The surface this binder covers is one face of a β-sheet, mixing greasy and aromatic side chains with charged ones, plus a few loops at its edges. The target is the Cupin 2 conserved barrel domain-containing protein from an uncultured archaeon. Every structure and outcome here is a computer model's prediction; none has been tested in the lab.

Target sequence: MVVKNVEKVWGREEWLVNEPEYCAKYLYVNQGACCSMHCHPRKKETFCWVKGDLTVEIDRIPYALTKGIEPLTIMPGINHQFYGKGEENVILEVSTHHEDSDVVRLNESKSG
Starting binder: QNLDDDDQLLRRARAFQKIEDIVDDLADGEKLTEDEIREAAEELYKDGVFKSPEAIERLIRAVAEHKFR

Predicted complex (target, then binder):
């Protein structure tokens, strides 16, 4: 069941589920695009590679998110930013419950 | 399994990766059948990550919908 689609400057999100216990989304990241550097005060999330070639900066350290890489977990309050390097890049995000107000952004997203 | 948020999140992430693998393997250019969805959901339910087989069936359909749009 498709729950929600959200357009972003960097690409788009497709939400699979957002229940009190957990949330899951596909993040489609355009080539050369990135989200803002941001954190979630309450949400804990894990990024799983699905397609493409991405870099995820977590607490100022860049991590590759490519085929075969273990999921990357981001604790509440930790700043992070993903960047799409491949032509088509997809992250599976599995997290605790999502709330729109649960974000602190340090800068703005960039399109590819 | 344990209801600890930390343990449960990673287990859910792995379960979603498994759902993706199942959809890729079974669909192979064709729609998943109702029997395939039910059987996969029952198997995944044994992992103790999701509330019910029906919840997993909905997730399998959602993943398939996103992969074949």
């Amino acid at each position: 069941m498709v729950v929600k689609n959200v357009e972003k400057v960097w690409g788009r999100e497709e939400w699979l589920v957002n229940e009190p216990e957990y949330c899951a989304k596909y993040l489609y990241v355009n080539q050369g695009a990135c989200c803002s550097m941001h954190c979630h005060p309450r949400k804990k999330e894990t990024f799983c590679w699905v397609k493409g070639d991405l870099t995820v900066e977590i607490d100022r350290i860049p991590y590759a998110l490519t085929k075969g890489i273990e999921p990357l977990t981001i604790m509440p309050g930790i700043n992070h930013q993903f960047y799409g390097k491949g032509e088509e890049n997809v992250i599976l995000e599995v997290s605790t419950h999502h709330e729109d107000s649960d974000v602190v952004r340090l800068n703005e997203s960039k399109s590819g | 399994q344990n209801l600890d948020d930390d343990d449960q999140l990673l287990r859910r992430a792995r379960a979603f990766q498994k759902i993706e693998d199942i959809v890729d393997d079974l669909a192979d250019g064709e729609k998943l059948t109702e029997d395939e969805i039910r059987e996969a959901a029952e198997e995944l339910y044994k992992d103790g990550v999701f509330k019910s087989p029906e919840a997993i069936e909905r997730l399998i359909r959602a993943v398939a919908e996103h992969k074949f749009r």

In the starting model, two binder helices and a loop make the contacts. On helix 1, L9, A13 and F16 rest against the target's greasy patch around L16, A24 and V94. Around them, D6 pairs with the target's K44, R14 with E70, and E20 hydrogen-bonds to Y26. R12 hydrogen-bonds to the backbone of E21 and lies on Y22. The loop residue K51 pairs with E21. On helix 3, L59 sits on V17 and H66 reaches E14, while R69, just beyond, pairs with E14. A55 touches nothing steadily.

Does combining the mutations A13→R, F16→E and R61→K improve binding to the target? No, it is predicted to make binding far worse, so the starting design remains the best design so far. Before the change, the binder's A13 sits on the target's T46 and V94, and F16 fills a patch of L16, Y22, A24 and V94. R61 only grazes M1. The model cannot place the variant reliably, so its new contacts can't be read. A likely reason is that two charged side chains replace uncharged ones facing a largely greasy patch, though the three mutations aren't separated.

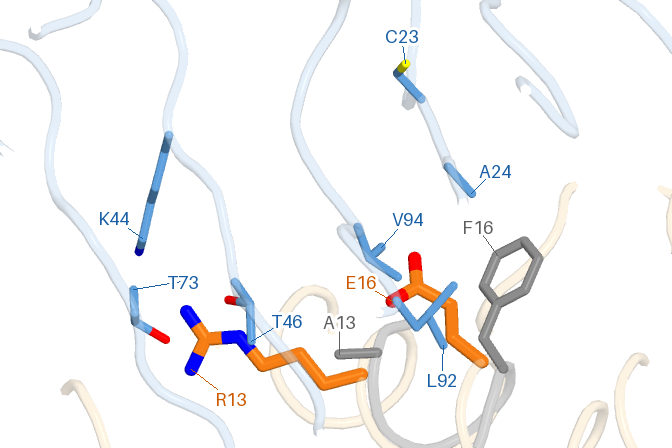
Close-up of A13→R and F16→E, with the variant laid onto the earlier design's pose; old side chains are gray, new ones orange, and target residues, including A24, T46, L92 and V94, blue. Each close-up shows one of several predicted models, with close polar atoms joined by dashes; only those that persist from model to model count as bonds in the text.

quick q: does R58→K make the binder bind the target better? No, binding is predicted to stay about the same, and the mutation isn't carried forward. R58, on helix 3, lightly touches the target's M1 and E19; K58 keeps only the light touch on M1. Both side chains are long and positively charged, which probably explains why so little changes at this marginal contact.

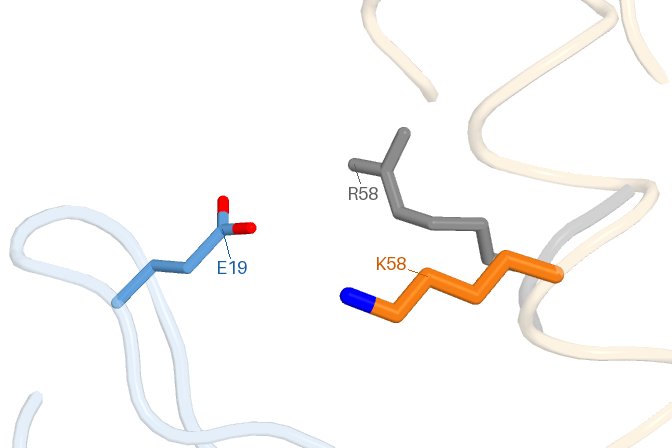
Close-up of R58→K beside the target's E19.

Say we engineered A55→E into the binder. Gain, loss, or no real change in binding? Gain: this variant is predicted to bind better and becomes the best design so far. A55, on helix 3, has no steady partner on the target. E55 hydrogen-bonds to the target's Y22 and packs against it. As this is the only mutation, the gain belongs to it, and the likely reason is that a longer, polar side chain reaches a tyrosine that alanine could not.

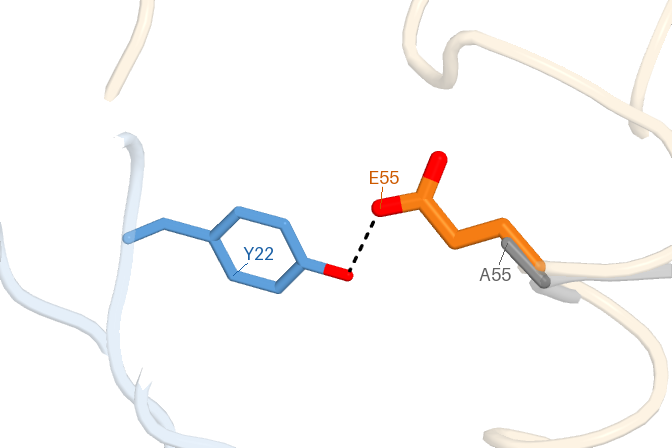
Close-up of A55→E and the target's Y22.

Does E20→L, added to the design now carrying E55, improve binding to the target? No, it is predicted to make binding far worse, and E20 stays. On helix 1, E20 both hydrogen-bonds to the target's Y26 and lies against it. L20 still lies against Y26, but leucine's side chain cannot hydrogen-bond, and that lost bond is the probable cost. K51 also loses its packing on E21.

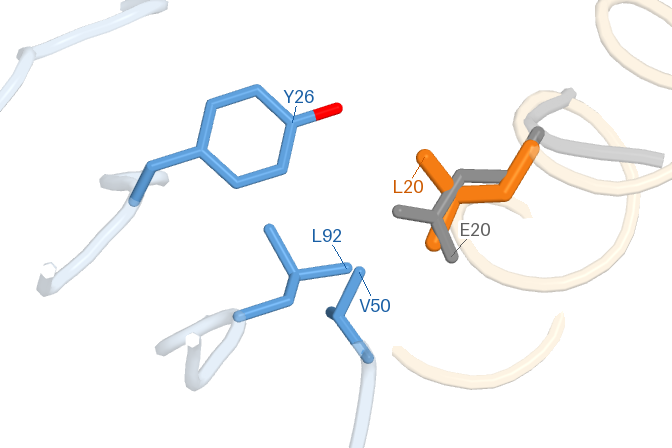
Close-up of E20→L with the target's Y26, V50 and L92.

quick q: do R12→E, E55→D and R69→M together make the binder bind the target better? No, the variant is predicted to bind far worse, and the best design so far is unchanged. R12 hydrogen-bonds to the backbone of the target's E21 and packs on E21 and Y22; E12 keeps only Y22. D55, one carbon shorter than glutamate, loses Y22 altogether, and M69 gives up R69's salt bridge with E14. F16 also loses L16. Swapping positive for negative charge near E21 probably hurts, but the share of each mutation is unknown.

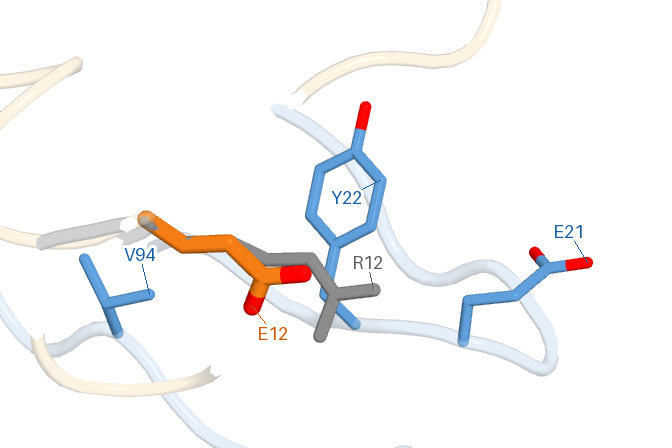
Close-up of R12→E with the target's E21, Y22 and V94.

Say we engineered E20→K, K51→F and E65→N into the binder. Gain, loss, or no real change in binding? Loss, and a large one by prediction; none of the three is kept. In the best design so far, E20 bonds to and packs on the target's Y26, K51 forms a salt bridge with E21, and E65 packs on M1. The model has no reliable placement for the variant, so what replaces those contacts is unknown. Phenylalanine has no charge to offer E21, which may contribute, but nothing here isolates one mutation.

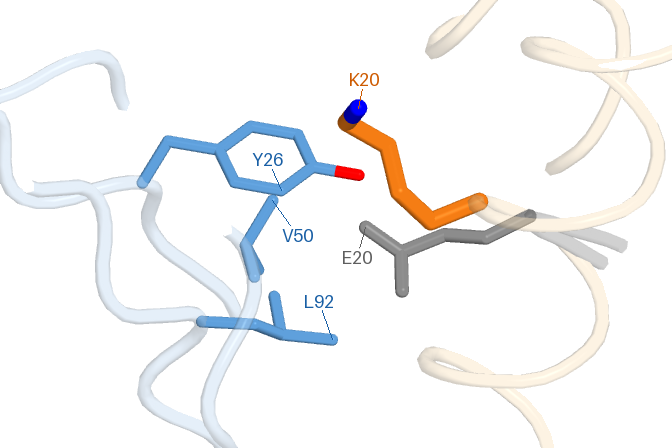
Close-up of E20→K with the target's Y26, V50 and L92.

Does D5→L improve binding to the target? No, it's predicted to be roughly neutral, and D5 stays for now. Near the start of helix 1, neither the aspartate nor the leucine holds a steady contact with the target. Elsewhere A62 gains packing on M1 while K51 loses its packing on E21. With no partner at this position, a change of charge and greasiness probably has little to act on.

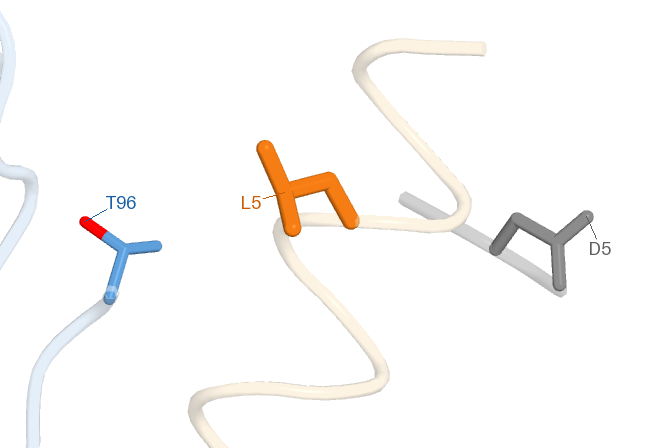
Close-up of D5→L near the target's T96, with the old binder laid onto the new pose.

quick q: do E55→P, L59→Y and R61→Q together make the binder bind the target better? No, the variant is predicted to bind worse, and E55, L59 and R61 remain. P55 loses both the hydrogen bond and the packing that E55 has with the target's Y22. Y59 does more than L59 did: it keeps V17 and adds packing and a hydrogen bond to Y22. Position 61 touches nothing steadily either way. V63 gains Y26, and K51 loses its packing on E21. The likeliest cost is at 55, where proline has no polar side chain to offer the tyrosine, but the mutations were not tried apart.

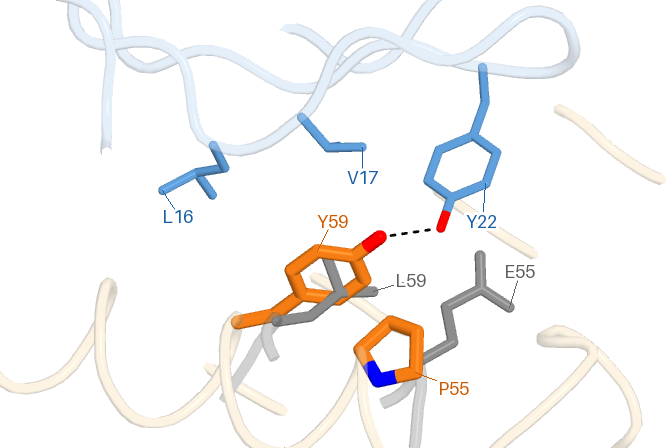
Close-up of E55→P and L59→Y with the target's L16, V17 and Y22.

Say we engineered D7→P into the binder. Gain, loss, or no real change in binding? No real change is predicted, and D7 stays. This helix 1 residue has no steady contact with the target as aspartate or as proline. The one listed difference is K51's lost packing on E21. A side chain with no partner probably has little binding to lose.

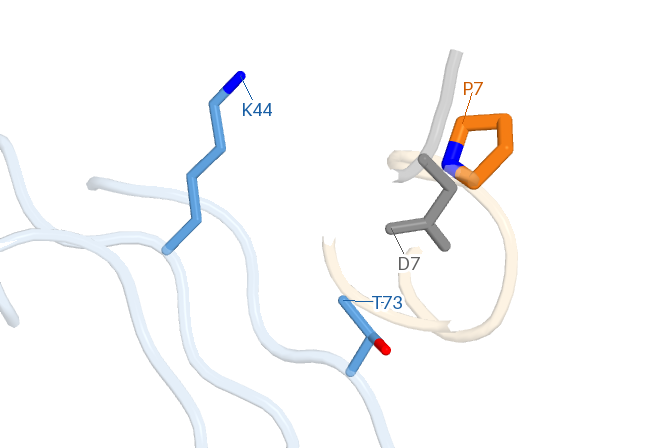
Close-up of D7→P near the target's K44 and T73.

Does the set L10→Y, R12→A and R61→S improve binding to the target? No, it is predicted to make binding far worse, so the best design so far still differs from the start only by E55. Y10 looks good on its own terms: it keeps L10's packing on the target's P71 and adds a hydrogen bond to E70. A12, however, gives up R12's contacts with E21 and Y22 and only brushes V94, and F16 loses Y22 as well. Position 61 has no steady contact before or after. Alanine is probably too small to do arginine's work here, though the variant doesn't prove that R12→A alone is to blame.

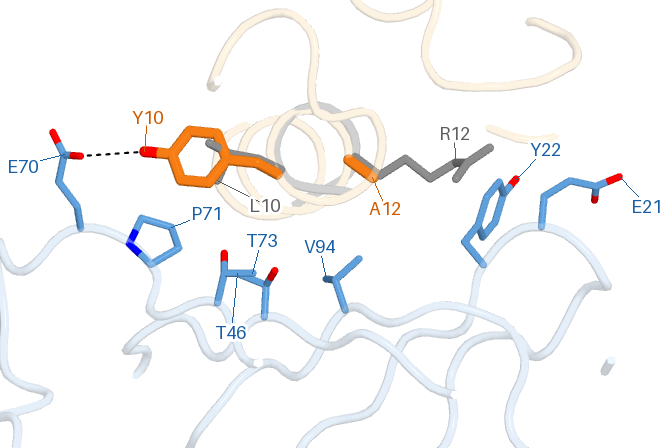
Close-up of L10→Y and R12→A with target residues including E21, Y22, E70 and P71.

quick q: do D5→L, D6→T and H66→V together make the binder bind the target better? Yes, binding is predicted to go up, and all three join E55 in the best design so far. L5 merely grazes the target's K44. T6 hydrogen-bonds to K44, which D6 had only been brushing. H66 hydrogen-bonds to Y28 and packs on Y26 and Y28; V66 drops that bond and packs on V3, E14 and Y26 instead. There are losses too: R12's hydrogen bond to the E21 backbone, F16's contact with L92 and K51's packing on E21. Greasy valine probably suits the neighborhood of V3, but credit belongs to the set, not to any one member.

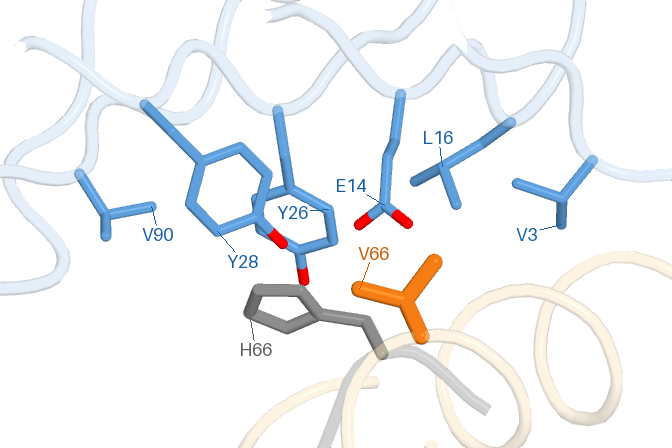
Close-up of H66→V with target residues including V3, E14, Y26 and Y28.

Say we engineered F16→I, I60→T and R61→K into this updated binder. Gain, loss, or no real change in binding? Loss, by prediction, and F16, I60 and R61 stay. F16 packs on the target's L16, Y22, A24 and V94, whereas I16 packs only on L92. T60, like I60, has no steady contact, and K61 just grazes V2. Nearby, L5 and L9 pick up T96 and T6 picks up T73, but L9 lets go of E45, T46 and V94. Isoleucine is greasy but smaller than phenylalanine and has no ring, so it probably fills this patch less well.

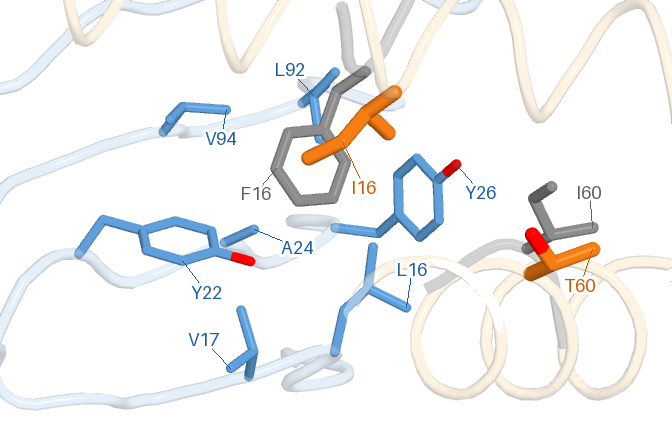
Close-up of F16→I and I60→T with target residues including L16, Y22, A24 and V94.

Does the trio E20→Q, L59→F and E65→K improve binding to the target? No, it is predicted to make binding far worse, and none is kept. Q20 retains both the hydrogen bond and the packing on the target's Y26, and F59 keeps V17 while adding Y22. K65 loses E65's packing on V3. Around them, E55 loses its packing on Y22 and sits near the like-charged E19, A62 loses L16, and V66 loses V3, while K51 gains a salt bridge with E19. These scattered losses may matter, but the contacts don't clearly explain so large a drop.

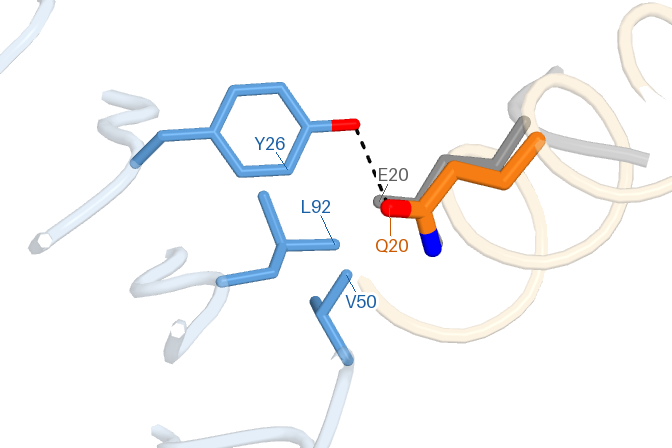
Close-up of E20→Q with the target's Y26, V50 and L92.

quick q: does R61→K make the binder bind the target better? No, binding is predicted to stay about the same, and R61 remains. On helix 3, neither side chain has a steady contact with the target. The swap also preserves the positive charge, so a flat result is unsurprising.

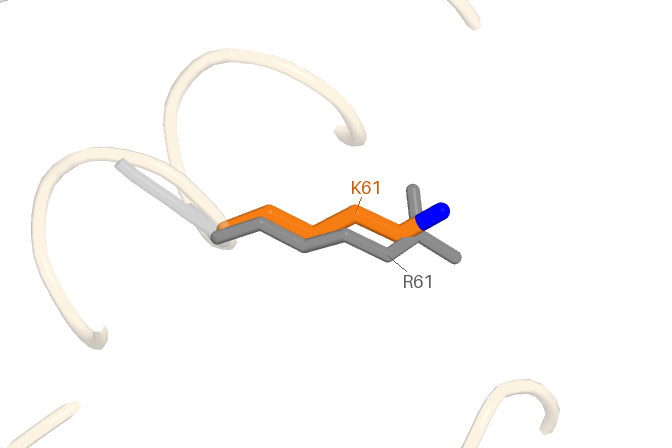
Close-up of R61→K, with no target residue near enough to be drawn.

Say we engineered E65→I into the binder. Gain, loss, or no real change in binding? No real change is predicted, and E65 stays. E65 packs on the target's V3; I65 packs on V3 and V2. Greasy isoleucine seems a natural match for two valines, yet the extra contact brings no predicted benefit, and the contacts don't say why.

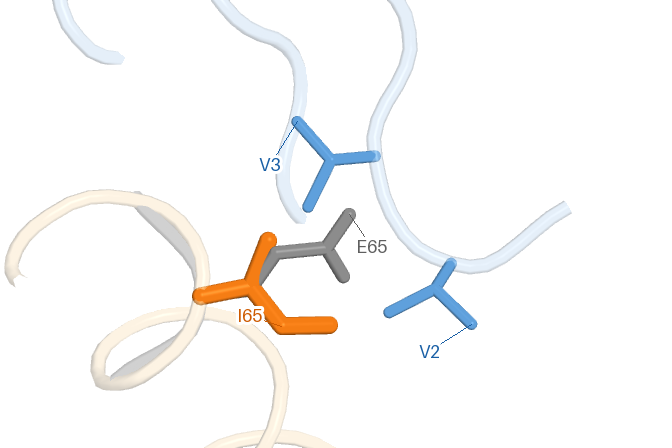
Close-up of E65→I with the target's V2 and V3.

Does putting L9→I, R14→Q and E65→I together improve binding to the target? No, it's predicted to be roughly neutral, and the best design so far stands. L9 packs on the target's K44, E45, T46, V94 and S95; I9 packs on S95 and T96. Q14 is uncharged and loses R14's salt bridge with E70, while I65 keeps E65's packing on V3. Since the total barely moves, the lost contacts are either worth little or offset by something the contact list doesn't show.

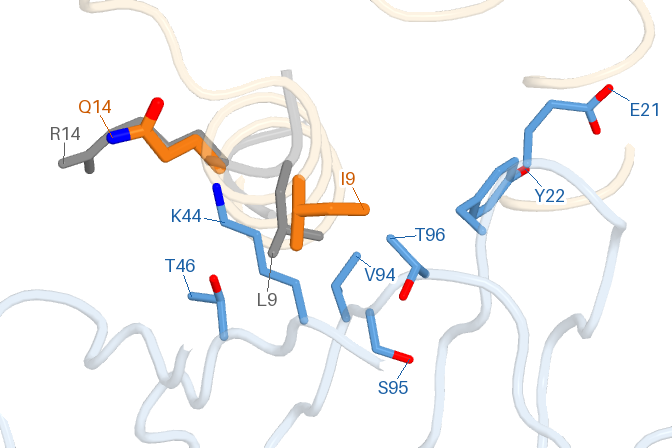
Close-up of L9→I and R14→Q with target residues including K44, V94, S95 and T96.

The overall best is therefore the design carrying A55→E, D5→L, D6→T and H66→V, predicted to bind far better than the start.

Final binder: QNLDLTDQLLRRARAFQKIEDIVDDLADGEKLTEDEIREAAEELYKDGVFKSPEEIERLIRAVAEVKFR

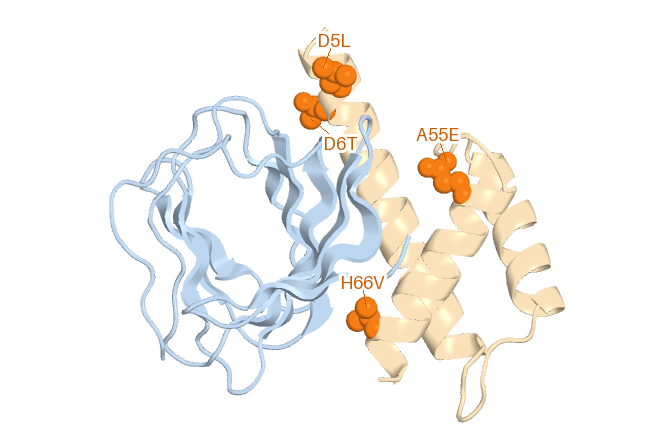
The whole final complex, with the target pale blue, the binder pale orange, and side chains that differ from the start shown as orange spheres.

What does this target want from a binder? The predictions favor a large aromatic at binder position 16, against the target's L16, Y22, A24 and V94; glutamate and isoleucine there both appear in losing sets. They favor glutamate at 20, facing Y26. Leucine fails there on its own, while lysine and glutamine fail only in company, so those two are less certain. Glutamate at 55, reaching Y22, is the clearest single gain, and the sets that replace it with aspartate or proline do worse.

Arginine at 12 looks worth keeping beside Y22, since both sets that remove it do far worse. Its hydrogen bond to E21 seems less essential, because the final design lacks it. Threonine at 6, near K44, and valine at 66, near V3, E14 and Y26, arrive together with leucine at 5, so their separate worth is unknown; D5→L alone was neutral in the earlier design.

Positions 7, 58 and 61 tolerate the single swaps tried, and 65 accepts isoleucine. Avoid placing charge against the greasy patch, and don't judge a mutation by its new contacts alone: tyrosine at 10 and at 59 both gain hydrogen bonds in sets that still lose.